# Fitting a helical minibinder to an SMP-30/gluconolactonase/LRE family protein

A site built largely from loops, with aromatic and aliphatic side chains scattered among acids and arginines, poses an awkward chemical problem. A binder has to cover the nonpolar patches without cutting charged groups off from water, unless it offers them a partner in return. Here that site belonged to an SMP-30/gluconolactonase/LRE family protein from Eubacteriales, and the binder was a helical design of 71 residues.

Target sequence: MDNLIFFVPKYEELFLKDASFEKLATGFSFSEGPVWDIAKNCLYFTDFANDIIYKWSKKEGSVPYRTAANRPIGLSLSYDGRIISTESSAHRIAYADEKKSELIVGFYQGKRFNSPNDVVAKSDGSIWFTDPYSTALGAKKELYMDGVYRISQTGEVTLVTGELGRPNGLAFTPDESCLYVNDTNLQQIFKINLFEDGSFGELKLFATLDPSYGDGAPDGMKVDVAGNVWVTGPGGLWVITPDGIPAAVLRTPELVGNFCFGGPENRMLFIAACSSLYAYPVAISGIIPKQKGNDHAKSDL

Starting binder sequence: NYHLLKHELNFLIFELKYLILKFNEASEEFKKSDDPEKNKELLEKMIELLERMIVVIKEMIKIIKKMIELQ

The predicted pose of the binder on its target:
């Protein structure tokens, strides 16, 4: 475990003693937004600087899936298996396939989004995303907050919070009673309680990452079946207990933008790290999203 | 702090790569086009992309200067 730092010794149980990084593919400008499709047994991920969605599988390796993809950053999957994409240069959330996009939303109260960055689907069919400003896109800012939004299954857009300076990764707890969202600039992860009536609690500090551990900041974020938060940060991937206590750091070969759980038993980390895509096996599964064809056998949380 | 500045610098480097990609695409389309109105639109797009690159580069310079101060 030469690449692991443990702050909480029990958390050694989440890792495998002889695990190592496997470089699956390389030559990307900035790999991002990986999502595992259990039904198709493949990974989708982005290279936003090259404006491409890639597909990776063990059989075929990494192949272009969609080009001219409107600067996709984050990806998620809908229940019916469609790719949900943050099309940041088009200021929107869209379904994407090999040839085209289908608009989901582009506006909040008649004002265009800044540049959507990351996105996650909830089991009720709602889609949640972060909308920080991008200097490179140069678009006139119409929304004066860098918001976190929910899209209902009927297309209604609700502001979840506008209090963050650079909202980035987001993920639900296993029971979907809380949303985690991070702020890249603060080195912090926040928590928002979600109530059954559709209302939101206050934004609460959950954890702060120590920048002395190296390069990196909160970007991609996921939750495992035990409720631990996995997030990019200084030095690599951080594991944080459900109580907000930093528990481990997995030191990575390159700076990580995002990652996901996938592969056999959903216990493989697929790590989008600058020029490369890596795989790293772990001893715990990520949350398995509800999806057509896998929602009756593997969703017993 | 220095690590956050370095992270932001790396992000801006990749934002610049995206703008260069879009400029090169417009330039290649311009080379292939014989339509004066399309050519004007492509040249205007190329100018806009260059202006965005200048903004990104100026921000990179500010960050590098702050990183130098922290040495």
């Amino acid at each position: 475990m030469d690449n692991l730092i443990f702050f909480v010794p029990k958390y050694e149980e989440l890792f495998l003693k002889d695990a190592s990084f496997e470089k699956l593919a390389t030559g990307f400008s900035f790999s991002e937004g990986p999502v595992w499709d259990i039904a198709k047994n493949c990974l989708y991920f982005t290279d936003f600087a090259n404006d491409i969605i890639y597909k990776w599988s063990k059989k075929e390796g990494s192949v272009p899936y969609r080009t001219a993809a409107n600067r996709p950053i984050g990806l998620s999957l809908s229940y019916d298996g469609r790719i949900i994409s943050t099309e940041s240069s088009a200021h929107r959330i869209a379904y994407a396939d090999e040839k085209k996009s289908e608009l989901i939303v582009g506006f909040y109260q008649g004002k265009r989004f800044n540049s959507p960055n990351d996105v996650v689907a909830k089991s009720d069919g709602s889609i949640w995303f972060t909308d920080p400003y991008s200097t490179a896109l140069g678009a006139k800012k119409e929304l004066y907050m860098d918001g976190v939004y929910r899209i209902s299954q009927t297309g209604e857009v609700t502001l979840v919070t506008g209090e963050l300076g650079r909202p980035n990764g987001l993920a639900f707890t296993p029971d979907e009673s809380c949303l985690y969202v991070n702020d890249t600039n603060l080195q912090q992860i926040f928590k928002i309680n979600l109530f059954e009536d559709g209302s939101f609690g206050e934004l609460k500090l959950f954890a702060t990452l120590d920048p002395s551990y190296g390069d990196g900041a909160p970007d991609g974020m996921k939750v495992d079946v035990a409720g631990n938060v996995w997030v990019t940060g200084p030095g690599g991937l951080w594991v944080i207990t459900p109580d907000g206590i930093p528990a481990a750091v997995l030191r990575t070969p390159e700076l990580v933008g995002n990652f996901c759980f996938g592969g056999p038993e959903n216990r493989m980390l697929f790590i989008a790290a600058c020029s490369s895509l890596y795989a790293y096996p772990v001893a715990i599964s990520g949350i398995i999203p509800k999806q057509k064809g896998n929602d009756h056998a593997k969703s017993d949380l | 702090n220095y690590h956050l500045l370095k992270h932001e610098l790396n992000f801006l480097i990749f934002e610049l790569k995206y703008l260069i990609l879009k400029f090169n695409e417009a330039s290649e389309e311009f080379k292939k086009s014989d339509d004066p109105e399309k050519n004007k639109e492509l040249l205007e797009k190329m100018i806009e992309l260059l202006e965005r690159m200048i903004v990104v580069i100026k921000e990179m310079i500010k960050i590098i200067k702050k990183m130098i101060e922290l040495q």

All structures and all gains or losses in binding came from computation, and none was checked by measurement. Each variant was built from the best design so far and compared with it. Replacements always refer to the binder.

## The face of helix 1

The starting design could not be placed on the target with confidence. Given p.Tyr18Met, the model expected weaker binding. The replacement exchanged an aromatic ring and its hydroxyl for a flexible thioether. The variant had no reliable pose either, so no particular contact could be blamed, and Tyr18 stayed.

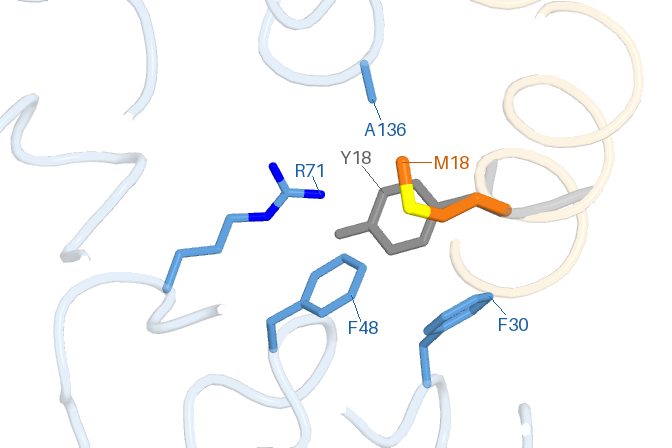
Position 18 in p.Tyr18Met near target Phe30, Phe48, Arg71 and Ala136, with the old binder laid onto the new pose, the old side chain gray, the new one orange and target residues blue. In every panel, a dashed line is a polar contact in that particular model; the discussion ignores those that don't recur across predictions.

The variant p.Phe11Ile/p.Phe14Trp/p.Tyr18Ile was worth a look because it impaired predicted binding. Two aromatic residues became branched aliphatic ones, while the ring between them grew. The placement remained uncertain, the three effects could not be separated, and none of the replacements was kept.

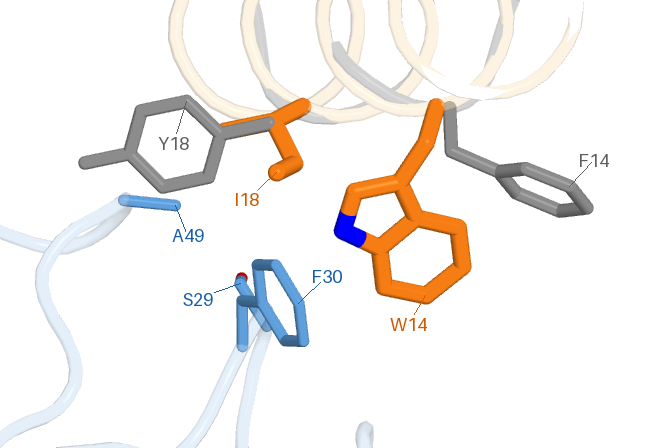
The replacements p.Phe14Trp and p.Tyr18Ile with target Ser29, Phe30 and Ala49, the old binder laid onto the new pose.

With p.Leu4Tyr, predicted binding deteriorated relative to the best design so far. It put a larger, partly polar side chain near the start of helix 1. No trustworthy contacts emerged to explain the result, and Leu4 was retained.

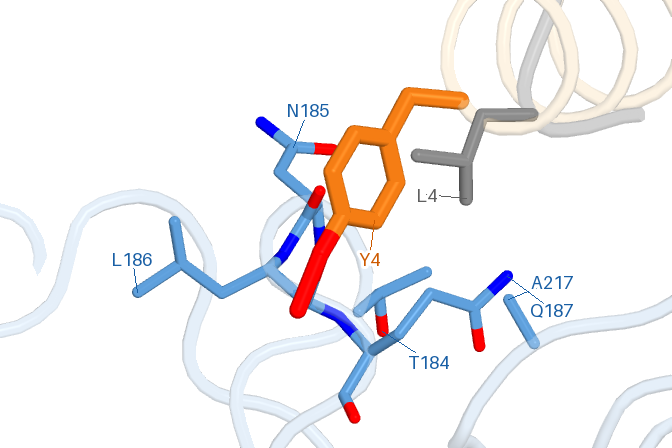
The replacement p.Leu4Tyr with target Thr184, Asn185, Leu186, Gln187 and Ala217.

Given p.Leu19Ile, binding was expected to diminish. Isoleucine is the same size as leucine but branches closer to the backbone, which generally suits a helix less well. That may have mattered, although the pose was too uncertain to say. Leu19 remained.

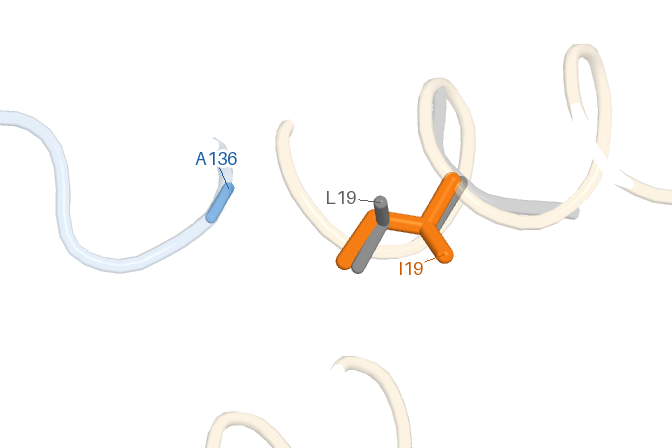
The replacement p.Leu19Ile beside target Ala136.

The replacement p.Phe11Lys merited a look because it weakened binding in the model. A hydrophobic ring gave way to a flexible positive charge, which is costly to bury without an acidic partner. Again no dependable pose was available to test that explanation, and the starting sequence stood.

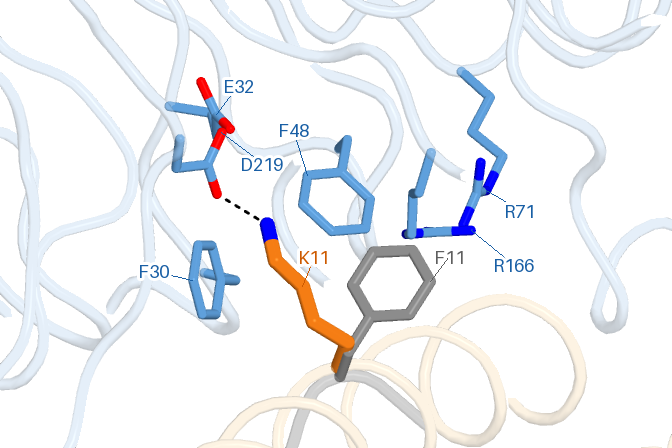
The replacement p.Phe11Lys with target Phe30, Glu32, Phe48, Arg71, Arg166 and Asp219.

## The middle of helix 1

With p.Glu15Asp, predicted binding improved, and this became the best design so far. The binder now adopted a confident pose, in which Asp15 formed a salt bridge with target Arg71 and rested against target Ala136. Both acids carry the same charge, but aspartate is shorter by one methylene group. The gain therefore probably came from geometry, with the carboxylate held at a reach that suited the arginine.

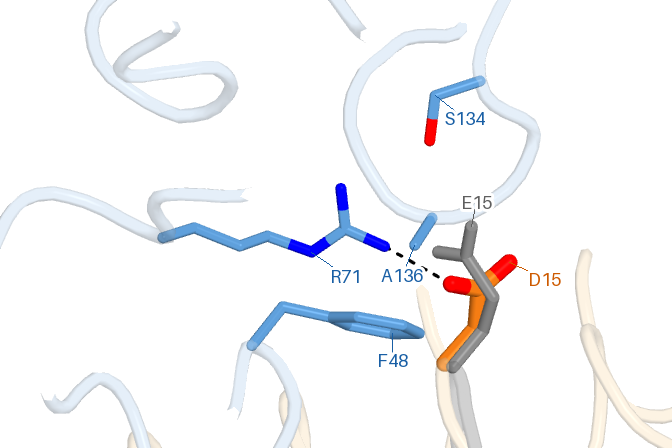
The replacement p.Glu15Asp with target Phe48, Arg71, Ser134 and Ala136.

Given p.Tyr18Met/p.Leu19Ile/p.Leu21Met, the model expected greatly diminished binding. Beforehand, Tyr18 had lain against target Ala49, Asp51, Arg71 and Ser89 and had hydrogen-bonded to that serine. Leu19 had touched target Ala136, and Leu21 target Asn50. Afterwards the pose was no longer reliable.

Methionine could supply neither the flat ring nor the hydroxyl of tyrosine, a plausible source of the loss. However, the replacements at 18 and 19 had each been unfavorable alone in the starting design, and the one at 21 was never isolated. All three were discarded.

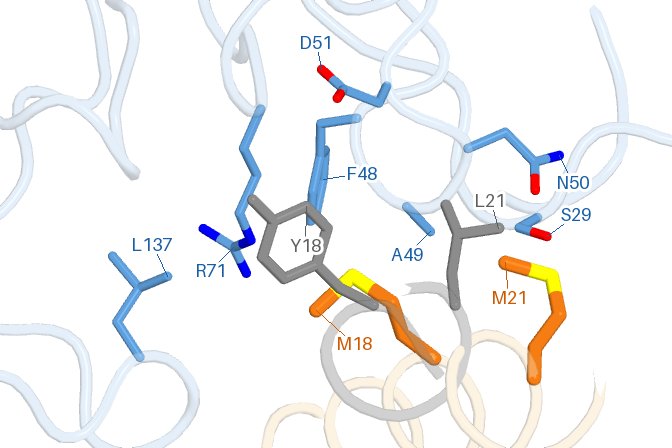
The replacements p.Tyr18Met and p.Leu21Met with target Ser29, Phe48, Ala49, Asn50, Asp51, Arg71 and Leu137.

## The start of helix 1 and the face of helix 2

The replacement p.His7Tyr deserved a look because it strengthened predicted binding. His7 had packed only against target Ala217. Tyr7 kept that contact, extended to target Thr184, Gly216 and Leu255, and formed a hydrogen bond with target Asp219. Nearby, binder Leu4 shifted from target Gln187 to Asn185. The longer side chain seemed to suit this mixed spot by covering nonpolar surface with its ring and meeting the acid with its hydroxyl. Tyr7 was carried forward alongside Asp15.

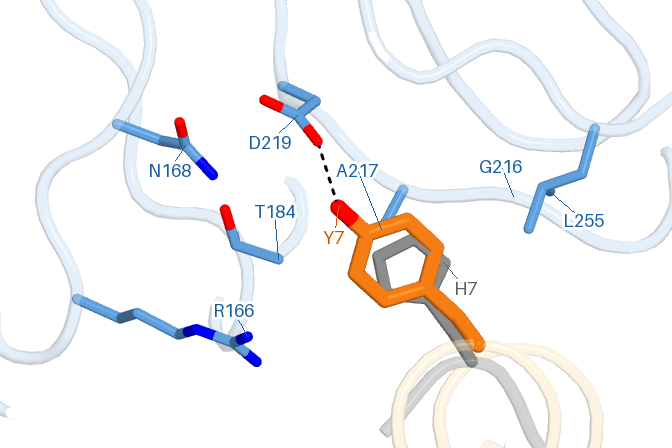
The replacement p.His7Tyr with target Arg166, Asn168, Thr184, Gly216, Ala217, Asp219 and Leu255.

With p.Tyr7Ala/p.Leu21Glu/p.Val56Ile, modelled binding deteriorated sharply, and the binder lost its well-defined placement. Alanine removed both the ring and the hydroxyl at position 7. Glutamate put a charge where Leu21 had met target Asn50, and isoleucine added bulk where Val56, in helix 2, had met target Thr135 and Ala136. Losing the tyrosine was a likely contributor, but any of the three could have mattered. None was kept.

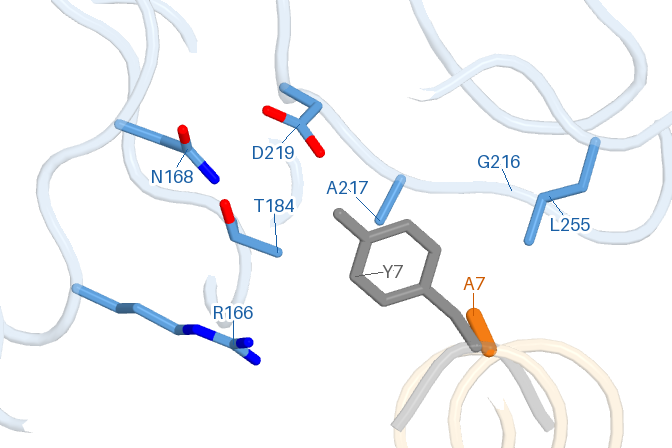
The replacement p.Tyr7Ala with target Arg166, Asn168, Thr184, Gly216, Ala217, Asp219 and Leu255, the variant laid onto the earlier design's pose.

Given p.Arg52Trp, the model expected poorer binding. Arg52 had only grazed target Ala136 and Leu137, whereas the tryptophan lay across target Leu137, Gly138 and Ala139. Meanwhile binder Leu19 lost its contact with target Ala136, and binder Val56 its contact with target Thr135. The bulky indole may have disturbed how the loop sat against the two helices, though the contacts did not settle the matter. Extra packing at one position had not brought a better design, and Arg52 stayed.

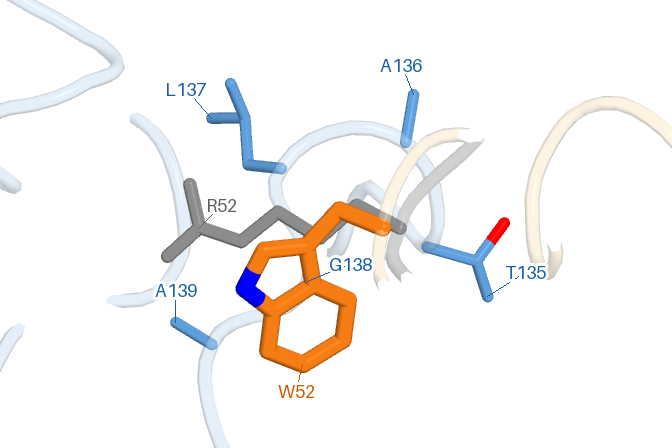
The replacement p.Arg52Trp along target Thr135, Ala136, Leu137, Gly138 and Ala139.

## The aromatic patch and its neighboring loops

The pair p.Phe11Ile/p.Phe14Asn was worth examining because it improved computed binding. Phe11 had packed against target Phe30 and Phe48, while Ile11 kept only Phe30. Asn14 touched the same target residues as Phe14 had: Ser29, Phe30, Phe48 and Ala49. Elsewhere, binder Tyr7, Leu19 and Val56 lost contact with target Gly216, Ala136 and Thr135, respectively.

The contacts thus did not explain the gain, and they showed that the losses at 19 and 56 need not be harmful in themselves. Perhaps two large rings had crowded the target's own phenylalanines. Ile11 had also appeared in an unfavorable variant, with different neighbors and before Asp15 was present, so the credit belonged to the pair. Both replacements were kept.

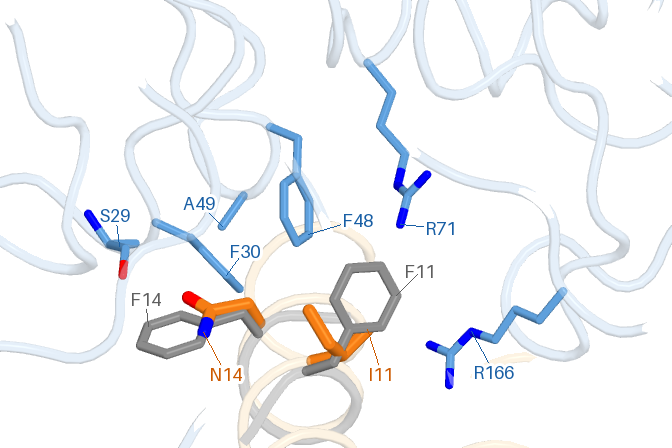
The replacements p.Phe11Ile and p.Phe14Asn with target Ser29, Phe30, Phe48, Ala49, Arg71 and Arg166.

With p.Tyr7Phe/p.Leu21Gly/p.Lys22Glu, predicted binding fell far below that of the best design so far, and no convincing pose remained. Phenylalanine lacked the hydroxyl that had bonded to target Asp219. Glycine removed the side chain that had touched target Asn50, and it also tends to destabilize helices. Glutamate reversed the charge of Lys22, which had formed a salt bridge with target Asp51. Each was a plausible cause, so the variant did not establish the value of the hydroxyl alone. It was set aside.

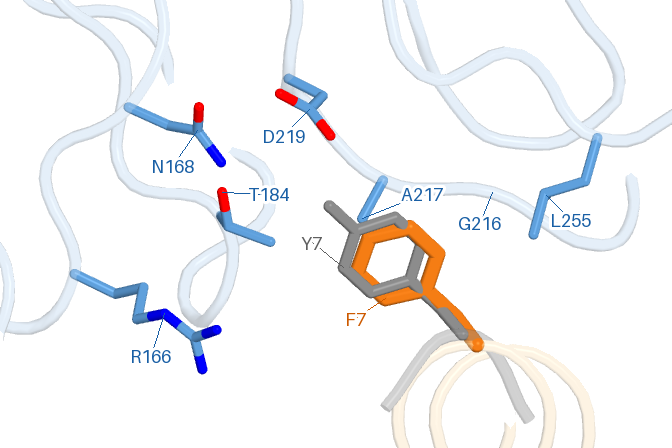
The replacement p.Tyr7Phe with target Arg166, Asn168, Thr184, Gly216, Ala217, Asp219 and Leu255.

Given p.Asn10Leu/p.Arg52Asn/p.Val55Leu, the model expected improved binding. Asn10 had scarcely reached target Phe30, Leu255 and Cys274, whereas Leu10 packed against Phe30 and Leu255. Arg52 had by now been resting on target Leu137 and hydrogen-bonding to its backbone, and Asn52 made the equivalent interactions with target Ala136. Val55 had just brushed target Thr135, while Leu55 lay against target Gly138 and Ala139.

Binder Leu19 and Val56 regained their contacts with target Ala136 and Thr135. Binder Lys22 stopped packing against target Asp51 but kept its salt bridge. The leucines plausibly filled gaps while the compact amide fitted the loop backbone, although their shares could not be separated. All three replacements were adopted.

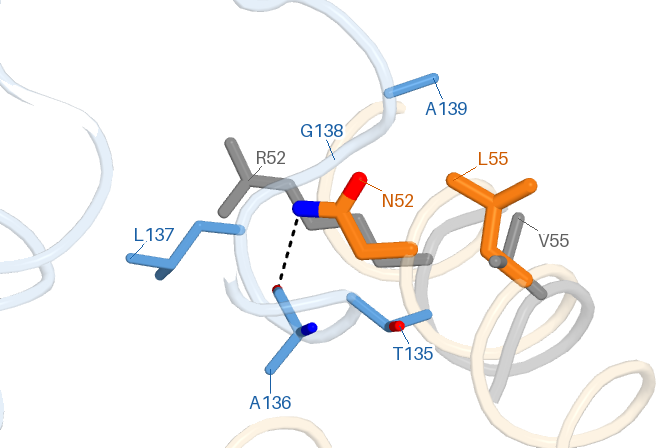
The replacements p.Arg52Asn and p.Val55Leu with target Thr135, Ala136, Leu137, Gly138 and Ala139.

The variant p.His3Arg/p.Ile11Val/p.Asn14Ser warranted a look because it reduced predicted binding. Arg3 still lay against target Gly214 and Asp215, and it turned the histidine's hydrogen bond with Asp215 into a salt bridge. Val11 still touched target Phe30. Ser14 preserved the hydrogen bond to target Ser29 that Asn14 made in the best design so far, but it no longer reached target Ala49. Binder Leu10 also lost its packing against target Phe30 and Leu255. Shrinking the side chains at 11 and 14 may have loosened this patch by more than the salt bridge could repay. The variant was not kept.

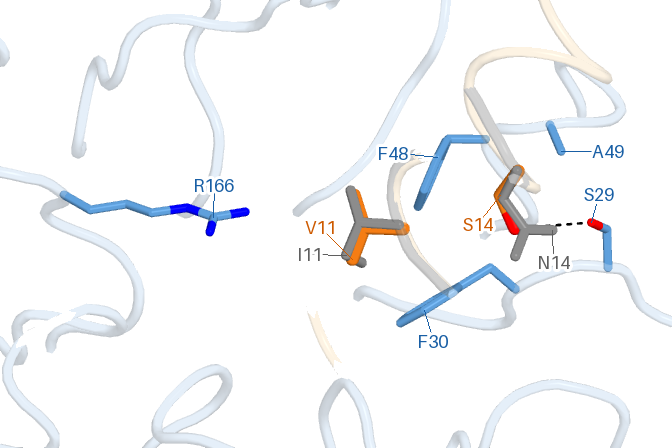
The replacements p.Ile11Val and p.Asn14Ser with target Ser29, Phe30, Phe48, Ala49 and Arg166.

## The whole interface

The best design overall was p.His7Tyr/p.Asn10Leu/p.Phe11Ile/p.Phe14Asn/p.Glu15Asp/p.Arg52Asn/p.Val55Leu. It had a confident modelled interface and was predicted to bind far better than the starting design.

Final binder sequence: NYHLLKYELLILINDLKYLILKFNEASEEFKKSDDPEKNKELLEKMIELLENMILVIKEMIKIIKKMIELQ

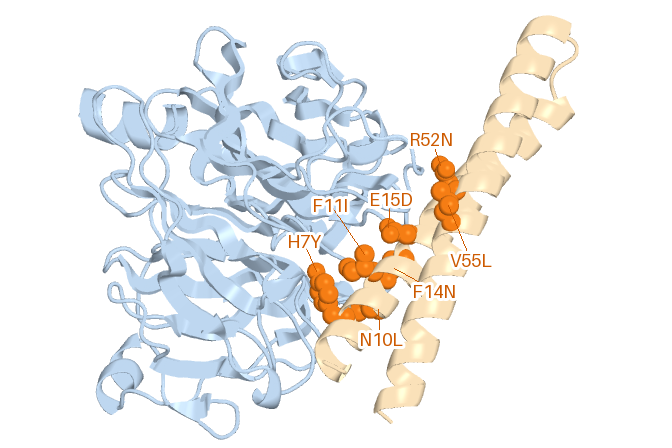
The whole final complex, with the target pale blue, the binder pale orange and the side chains that differ from the start shown as orange spheres.

The predictions favored an interface carried mainly by helix 1. The clearest evidence came from single replacements: a short acid at binder position 15 for target Arg71, and a tyrosine at 7 reaching target Asp219. Around target Phe30 and Phe48, the favored combination was medium-sized, with aliphatic Leu10 and Ile11 beside the amide of Asn14. Tyr18 supplied a ring and a hydrogen bond to target Ser89, while binder Leu19 and Leu21 added packing.

Polar partners lined the rest of the helix, although none was tested alone. Binder His3 and Lys6 met target Asp215, binder Glu8 met target Arg166, binder Lys17 met target Ser29, and binder Lys22 met target Asp51. On helix 2, the predictions favored a compact hydrogen-bonding residue at 52 together with aliphatic residues at 55 and 56, set against the target loop from Thr135 to Ala139.

As single replacements, the predictions disfavored tryptophan at 52 and, in the starting design, tyrosine at 4, lysine at 11, methionine at 18 and isoleucine at 19. Combinations that removed Tyr7, reversed the charge at 22 or shrank 11 and 14 further also fared worse. Overall, the model favored side chains whose length and polarity matched their target partners over those that simply added bulk or charge.